Mutating a minibinder against 7-carboxy-7-deazaguanine synthase

Target, 7-carboxy-7-deazaguanine synthase from Thermodesulfobacteriota: MLNLHEMFASLQGEGPHTGRPAFFIRLAGCVAPLCPWCDTKGAWEDGTEVSVENLLDAVKDSGHRFVVITGGEPLRQWDAGLCELDTALAERGIAVQYETSGKVPVPEGIRGEVILSPKYLDGSWHVDRKSVARAGHLKFVASEETLPVIDAFVADHALEKERVWLMPLGMTRDDQIENMPVVWDHCVKMGYRMASRLHILAFDTKKGI

Starting binder, 66 residues: QSSRKRFLRFRMEDDFDDMFFVYLMKNADRIEEAGEEGAKAVRKELREEFEEQFEERLQQQEEALQ

Modelled complex:
Amino acid sequence: MLNLHEMFASLQGEGPHTGRPAFFIRLAGCVAPLCPWCDTKGAWEDGTEVSVENLLDAVKDSGHRFVVITGGEPLRQWDAGLCELDTALAERGIAVQYETSGKVPVPEGIRGEVILSPKYLDGSWHVDRKSVARAGHLKFVASEETLPVIDAFVADHALEKERVWLMPLGMTRDDQIENMPVVWDHCVKMGYRMASRLHILAFDTKKGI
Amino acid sequence: QSSRKRFLRFRMEDDFDDMFFVYLMKNADRIEEAGEEGAKAVRKELREEFEEQFEERLQQQEEALQ
Repeated sequence: MLNLHEMFASLQGEGPHTGRPAFFIRLAGCVAPLCPWCDTKGAWEDGTEVSVENLLDAVKDSGHRFVVITGGEPLRQWDAGLCELDTALAERGIAVQYETSGKVPVPEGIRGEVILSPKYLDGSWHVDRKSVARAGHLKFVASEETLPVIDAFVADHALEKERVWLMPLGMTRDDQIENMPVVWDHCVKMGYRMASRLHILAFDTKKGI
Repeated sequence: QSSRKRFLRFRMEDDFDDMFFVYLMKNADRIEEAGEEGAKAVRKELREEFEEQFEERLQQQEEALQ
């Protein structure tokens, strides 16, 4: 049984496979260190128990061949049923992408593609070193202020540059566009990849800036 | 809810830690000025400031998609 927060179809707007149609599965629950949303708002703990078979049926009914599994922290449910779902989707030839913070170790034998978003909290990175090595790609929201800290992370883990994706900071369309040139130039200099946060460009409004 | 509003909210709710990282770095001088003894309190203030800004932005996104 998995604790499901939400699912629906959209495009992947971030990182590798930006622009690809996907069925999103958000699993409920976070792990420490918690963000305020997990601790104070309780939003990530709000879910419904569903069977792996019901999720497989939902994916089949969606008609999508690319599934993004995200959450709070989806890997906390690995032993509860996510390992079974991972195997079943792979056996059906369905591409899977996991979005994870790496606060929970990435399991050996995970078959879906792992996109790691390490969290910088209280002056340090909260991520498992083995998970950094095991992830296919890493993604960071970036601005001029954070680039040196991201570069230090990349150097500390001796990351292959093509695994590193920078997404320009922007809660609004205008902010993302403003930050794009600095991030663009840095990716060219360092050999990193750049992706937009496409959903912000597409759907943001100017009201209340 | 429209699919636009639902998806934008979906992604923005994931963004807190990433956006807060930027907020921390933009305010690094306040942390440094506070010294070792004051840094924890300043980071707590910055988190509370950012929480308010982030919640306000989520509400504005929801209203704009009406």

The binder's first helix runs from an aromatic patch on the target (F8, F24, H199, F203), across a charged centre (E14, R26, E99, K119, R197), to a largely nonpolar surface (Y120, W125, V149, L169). Its second helix lies against target P36, W37 and M171. All structures and changes in binding here are computed, not measured. Each mutant is made from the parent, meaning the best binder so far, and compared with it.

What is the predicted impact of F to V at position 16 on binding strength?

Prediction: Binding strength is about the same, and the parent stays. Binder F16 rests on target P36 and W37, while valine touches C35 and W37. Binder F20 and F50 pick up P36, which may compensate for the missing ring.

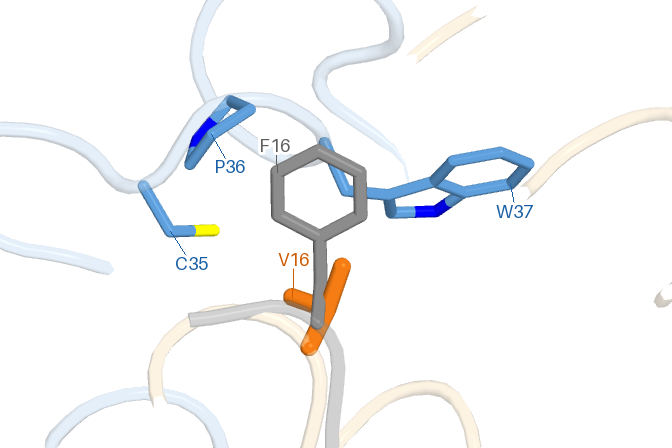
F to V at position 16, with the old side chain gray, the new one orange, and target C35, P36 and W37 blue. In every panel, a dashed line is a polar contact in that particular model; the text goes by what most predictions agree on, which may be fewer bonds.

Does R to N at position 4 improve modelled recognition of the target?

Prediction: No, recognition is essentially unaffected, and the mutation is dropped. Both side chains lie against target F203, so this contact appears to need neither arginine's length nor its charge.

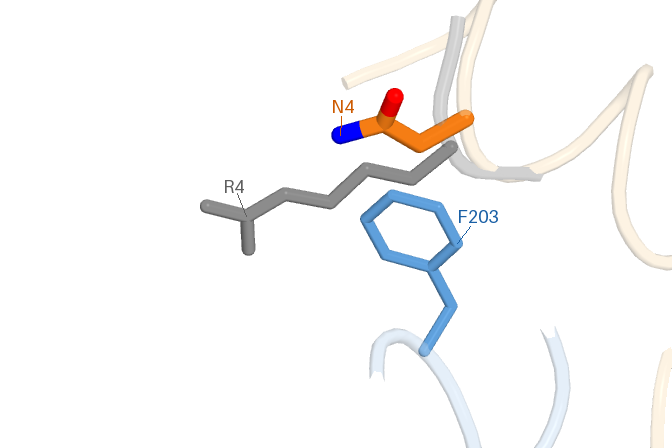
R to N at position 4, beside target F203.

Do D to N at position 15, M to A at 25, A to M at 64 and L to F at 65 make a weaker predicted binder?

Prediction: Yes, weaker, so the parent stays. Neutral binder N15 gives up the salt bridge to target R197, and the short A25 no longer reaches target Y120. These losses may outweigh the new contact of binder M64 with target K206, though no mutation is tested alone.

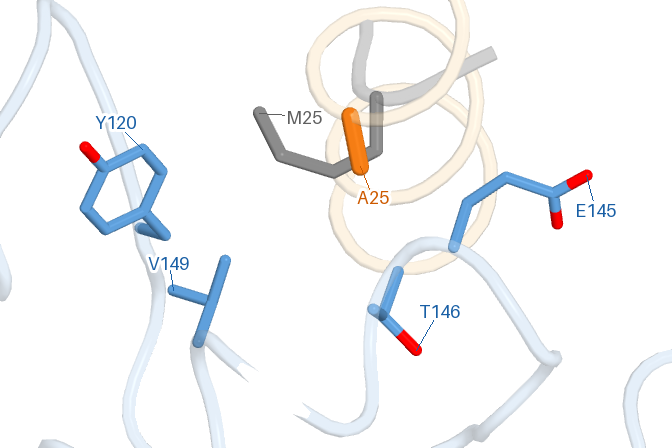
M to A at position 25, near target Y120, E145 and T146.

What happens to computed affinity when Q to I at position 61 is introduced?

Prediction: Affinity rises, and this mutant becomes the parent. Binder Q61 only grazes target D204, and isoleucine has no lasting target contact, so direct contacts do not explain the gain. Elsewhere, binder F20 settles against target P36 and binder R47 hydrogen bonds to that proline's backbone.

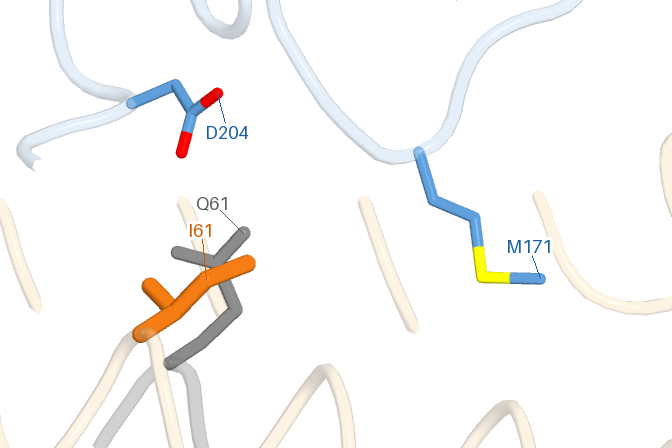
Q to I at position 61, near target M171 and D204.

Do R to L at position 11, D to G at 18, F to W at 21 and R to L at 57 weaken predicted binding?

Prediction: Yes, greatly, and none is kept. The mutant cannot be placed reliably on the target. In the parent, binder R11, D18 and R57 form salt bridges with target E99, K119 and D204 respectively. Removing those charges plausibly hurts, and glycine may also loosen the helix.

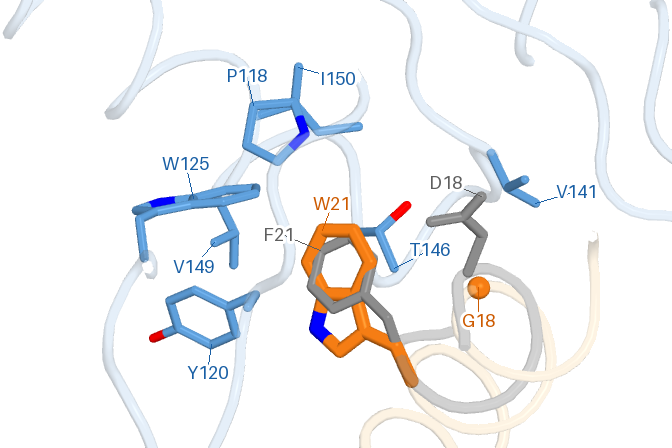
F to W at position 21 and D to G at 18, among target Y120, W125 and V141.

I'm planning to introduce R to L at position 9. What is expected to happen to binding?

Prediction: Binding stays roughly put, and the parent is retained. Neither side chain makes a persistent contact with the target, which probably explains the tolerance.

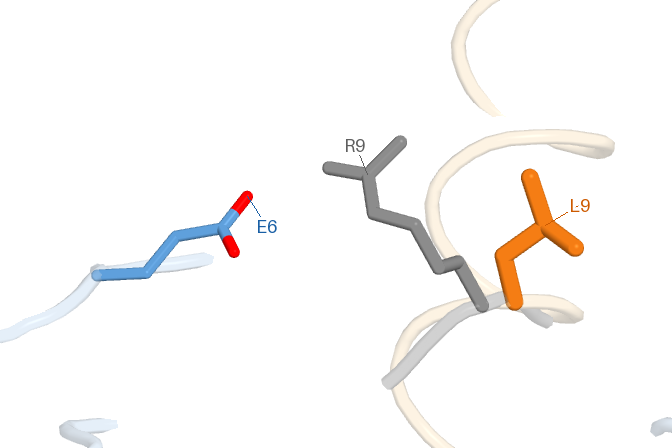
R to L at position 9, with target E6.

How do R to E at position 9, D to I at 18, F to V at 20 and R to H at 57 affect computed binding strength?

Prediction: Binding strength decreases sharply, and the parent stays. No dependable binding arrangement emerges, leaving only the old contacts as clues. Isoleucine cannot replace the salt bridge from binder D18 to target K119. The contacts of binder F20 with target P36 and binder R57 with target D204 are also at risk.

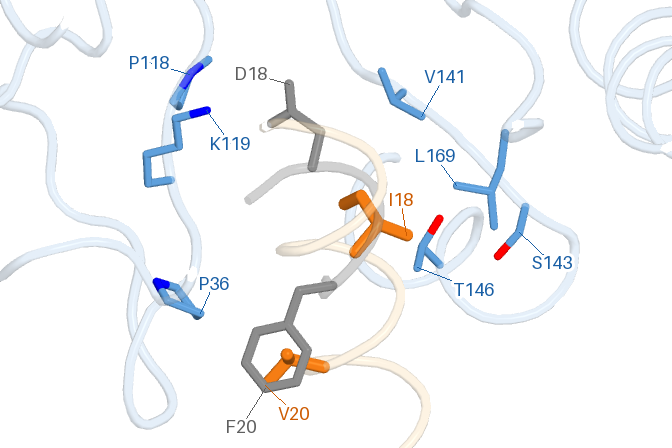
D to I at position 18 and F to V at 20, near target P36, K119 and V141.

Do F to H at position 7, D to K at 18 and K to M at 26 confer better predicted recognition?

Prediction: No, recognition is far worse, and the mutant is set aside. Its position on the target is uncertain. Binder F7 normally nestles among target F8, S10, F24 and H199, where the more polar histidine may fit poorly. Lysine at 18 would also face target K119 with a like charge.

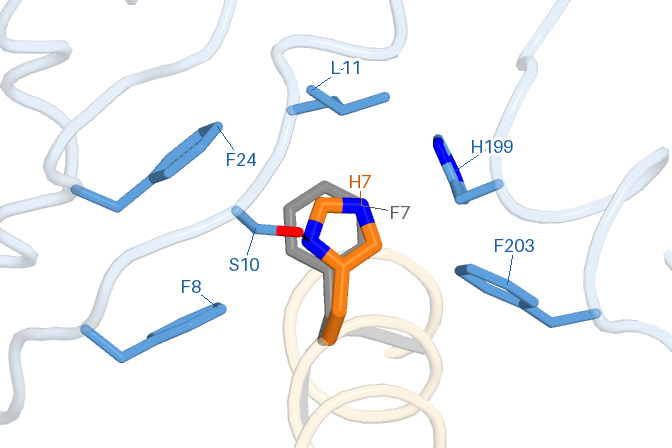
F to H at position 7, among target F8, S10, F24 and H199.

Is the binder expected to be weaker with E to M at position 13, D to E at 18 and I to M at 61?

Prediction: Yes, weaker, so the parent stands. Binder E18 preserves the salt bridge to target K119, and binder M61 reaches target T205. Binder M13 still meets target W37 and W44 but cannot pair with R26. That lost charge may contribute, as may giving up the helpful isoleucine at 61.

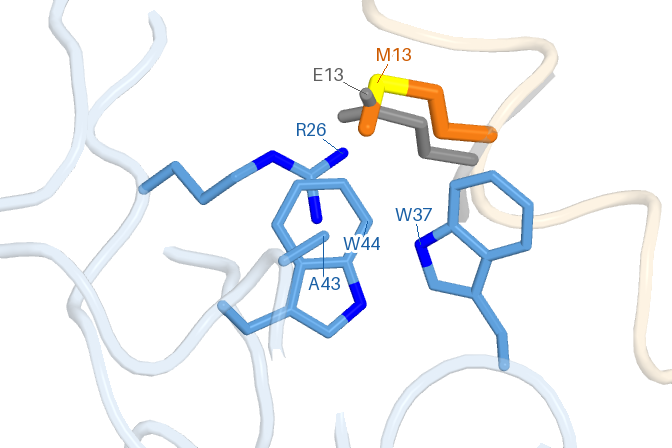
E to M at position 13, near target R26, W37 and W44.

How does modelled affinity respond to F to Y at position 16, M to Y at 19 and F to M at 21?

Prediction: Affinity rises, and all three mutations enter the parent. Binder Y19 keeps methionine's contacts with target L169 and M171, adds G170 and R197, and hydrogen bonds to both newcomers. Binder Y16 loses target W37, while binder M21 moves from target W125, T146 and V149 toward L34 and K119. Broader packing at 19 is a plausible cause, but it is not isolated.

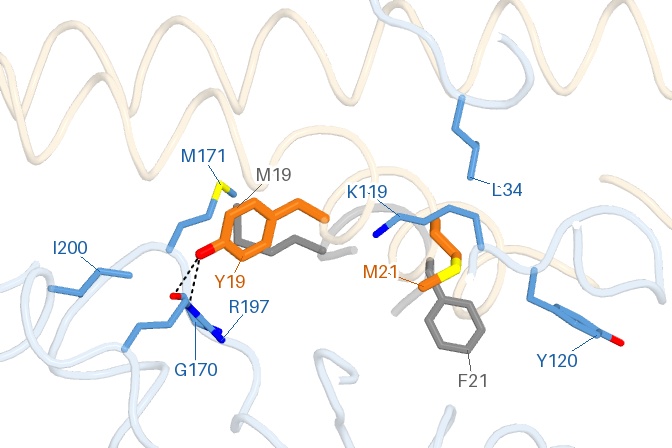
M to Y at position 19 and F to M at 21, near target Y120, G170, M171 and R197.

Does Y to F at position 19 weaken computed binding?

Prediction: No, binding looks unaffected, and the parent keeps tyrosine. Phenylalanine loses the hydrogen bonds to target R197 and the G170 backbone but covers the same residues. The hydroxyl therefore seems to add little beyond what the ring supplies.

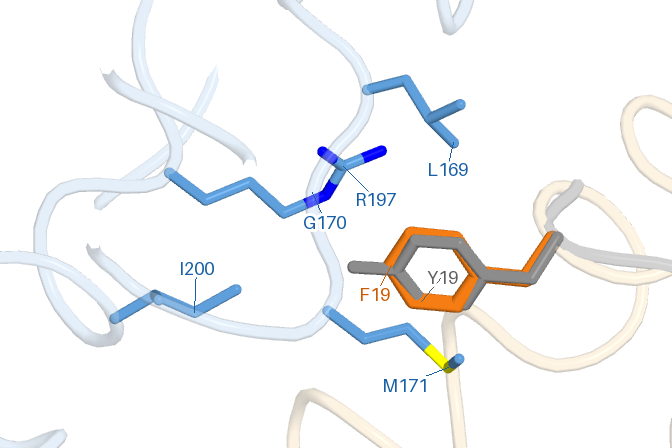
Y to F at position 19, beside target L169, G170, M171 and R197.

Suppose I introduce R to G at position 6, F to W at 7 and D to F at 17. What happens to predicted binding?

Prediction: Binding decreases steeply, and the parent stays. The binder shifts, with its bulkier W7 losing target S10 and F24. Binder F17 trades a salt bridge with target K103 for contacts with P33, C35 and L121. Either larger side chain could displace the helix, and glycine could destabilize it.

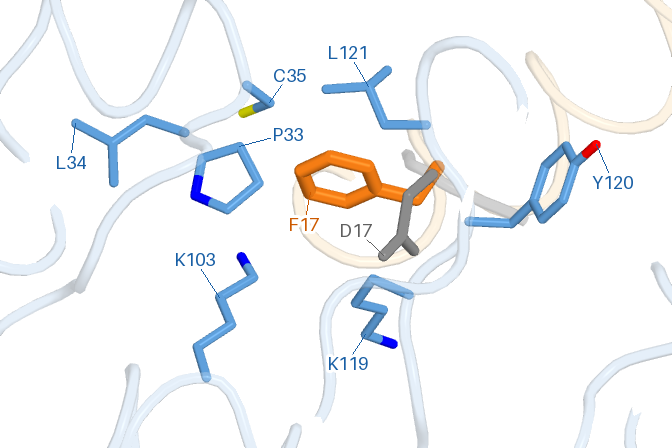
D to F at position 17, near target L34, K103 and K119, with the old binder overlaid on the new pose.

What do D to E at position 14, M to S at 21, M to L at 25 and E to Y at 55 do to modelled binding strength?

Prediction: Binding strength increases, making this the new parent. Binder S21 exchanges packing for a hydrogen bond to the target Y120 backbone. Binder E14 keeps the hydrogen bond to target T70 but loses the salt bridge to R26. Binder L25 lies on target E145 and T146, and binder Y55 brushes target P36 and W37. These mixed changes reveal no clear cause.

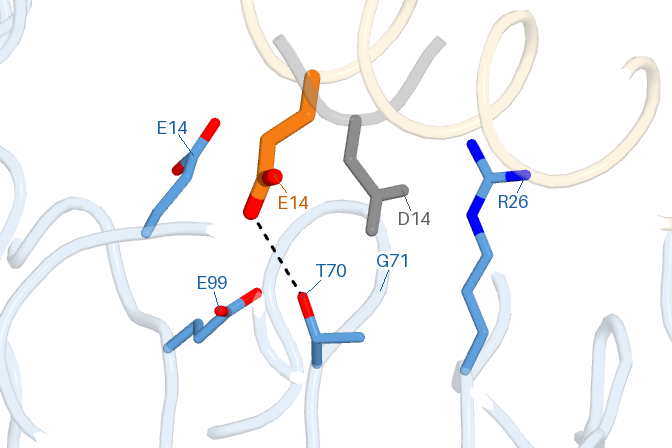
D to E at binder position 14, near target R26, T70 and E99.

Is recognition expected to improve with D to H at position 15, S to M at 21 and L to Q at 24?

Prediction: Yes, recognition improves, and all three carry forward. Binder D15 pairs with target R197 but sits near the negative target E14. Histidine hydrogen bonds to that glutamate while still touching R197, probably easing repulsion. Binder M21 covers target Y120, W125, T146 and V149, and binder Q24 hydrogen bonds to target D122, which leucine only skims. Any of these could contribute.

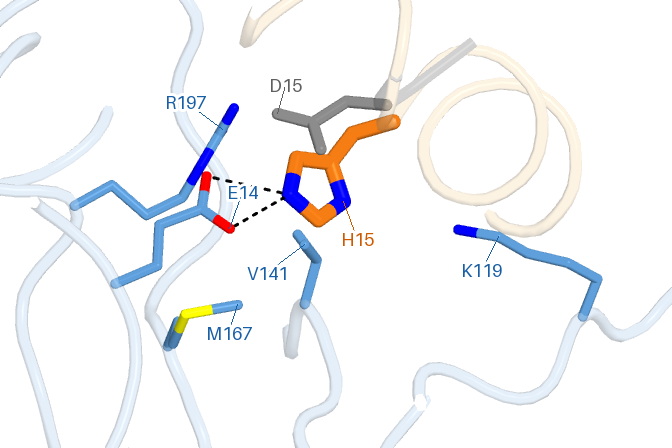
D to H at position 15, among target E14, V141 and R197.

Do F to D at position 54, A to L at 64 and L to I at 65 give a weaker modelled binder?

Prediction: Yes, much weaker, and the parent is kept. Aspartate loses the nonpolar contact between binder F54 and target M171. Binder L64 retains target I209 but loses T205 and the backbone hydrogen bond to K206, while binder I65 lets go of target F203. Together they appear to loosen the second helix and tail.

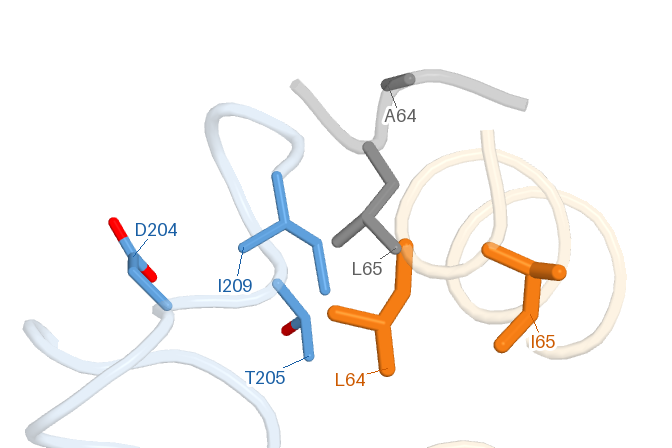
A to L at position 64 and L to I at 65, near target D204, T205 and I209, with the old binder overlaid on the new pose.

What happens to predicted affinity with L to K at position 58?

Prediction: Affinity falls sharply, so leucine stays. Binder L58 rests against target M171, whereas lysine meets W37. The whole binder moves, and even its distant F7 loses target F24 and H199. This single mutation suggests that nonpolar packing here helps seat both helices.

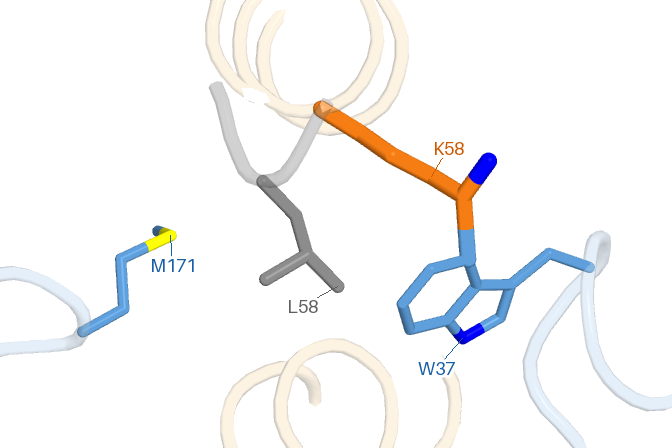
L to K at position 58, with target W37 and M171.

Does Y to F at position 16 weaken modelled binding?

Prediction: No, binding looks much the same, and the parent stays. Binder Y16 touches target P36 and W37, and phenylalanine keeps only P36. As valine is also tolerated in the starting binder, this position seems undemanding.

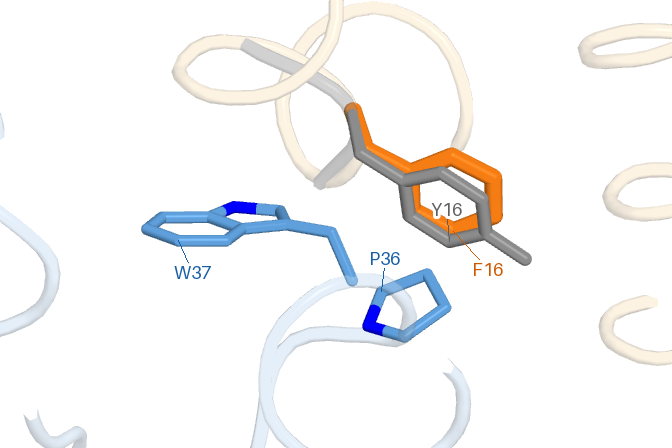
Y to F at position 16, beside target P36 and W37.

I'm considering F to K at position 7, M to F at 12 and L to I at 65. What is expected of binding?

Prediction: Binding decreases, and the mutations are dropped. The binder sits differently, its K7 leaving the aromatic patch and just grazing target E6. Binder F12 keeps target M171 but loses I200, and binder I65 loses target F203. Putting a charge in place of the well-packed F7 ring is a likely contributor.

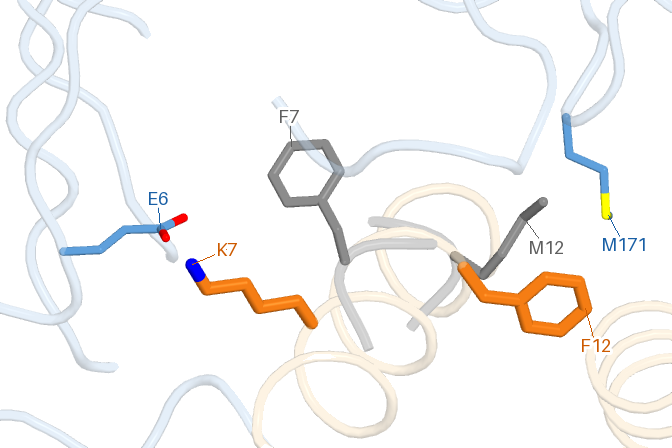
F to K at position 7 and M to F at 12, near target E6 and M171, with the old binder overlaid on the new pose.

The best design overall is predicted to bind far better than the start. It carries the new residues E14, H15, Y16, Y19, M21, Q24, L25, Y55 and I61.

Its sequence: QSSRKRFLRFRMEEHYDDYFMVYQLKNADRIEEAGEEGAKAVRKELREEFEEQFYERLQQIEEALQ

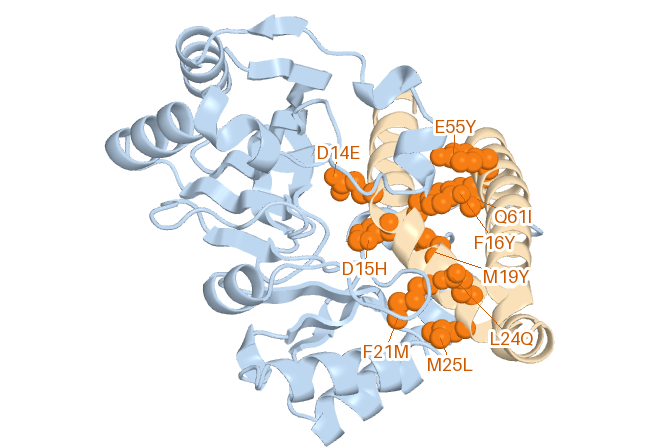
The final complex, with the target pale blue, the binder pale orange and side chains that differ from the start as orange spheres.

What does this target want from a binder?

The predictions favor a first helix with nonpolar anchors around a polar middle. Binder F7, L8 and F10 cover the aromatic patch. In the middle, binder R11 pairs with target E14 and E99, binder D18 pairs with target K119, and binder H15 offers target E14 a hydrogen bond in place of a like charge. Further along, either tyrosine or phenylalanine suits position 19, binder M21 lies against target Y120 and W125, and binder Q24 hydrogen bonds to target D122.

On the second helix, the predictions favor nonpolar F54, L58 and I61 around target M171, with a small A64 beside target T205 and K206. Single mutations support the choices at 58 and 61, and show some freedom at 4, 9 and 16.

The predictions argue most directly against lysine at 58. They also disfavor replacing binder F7, removing the negative charge at 18 or putting aspartate at 54, although that evidence comes only from mutants with several changes.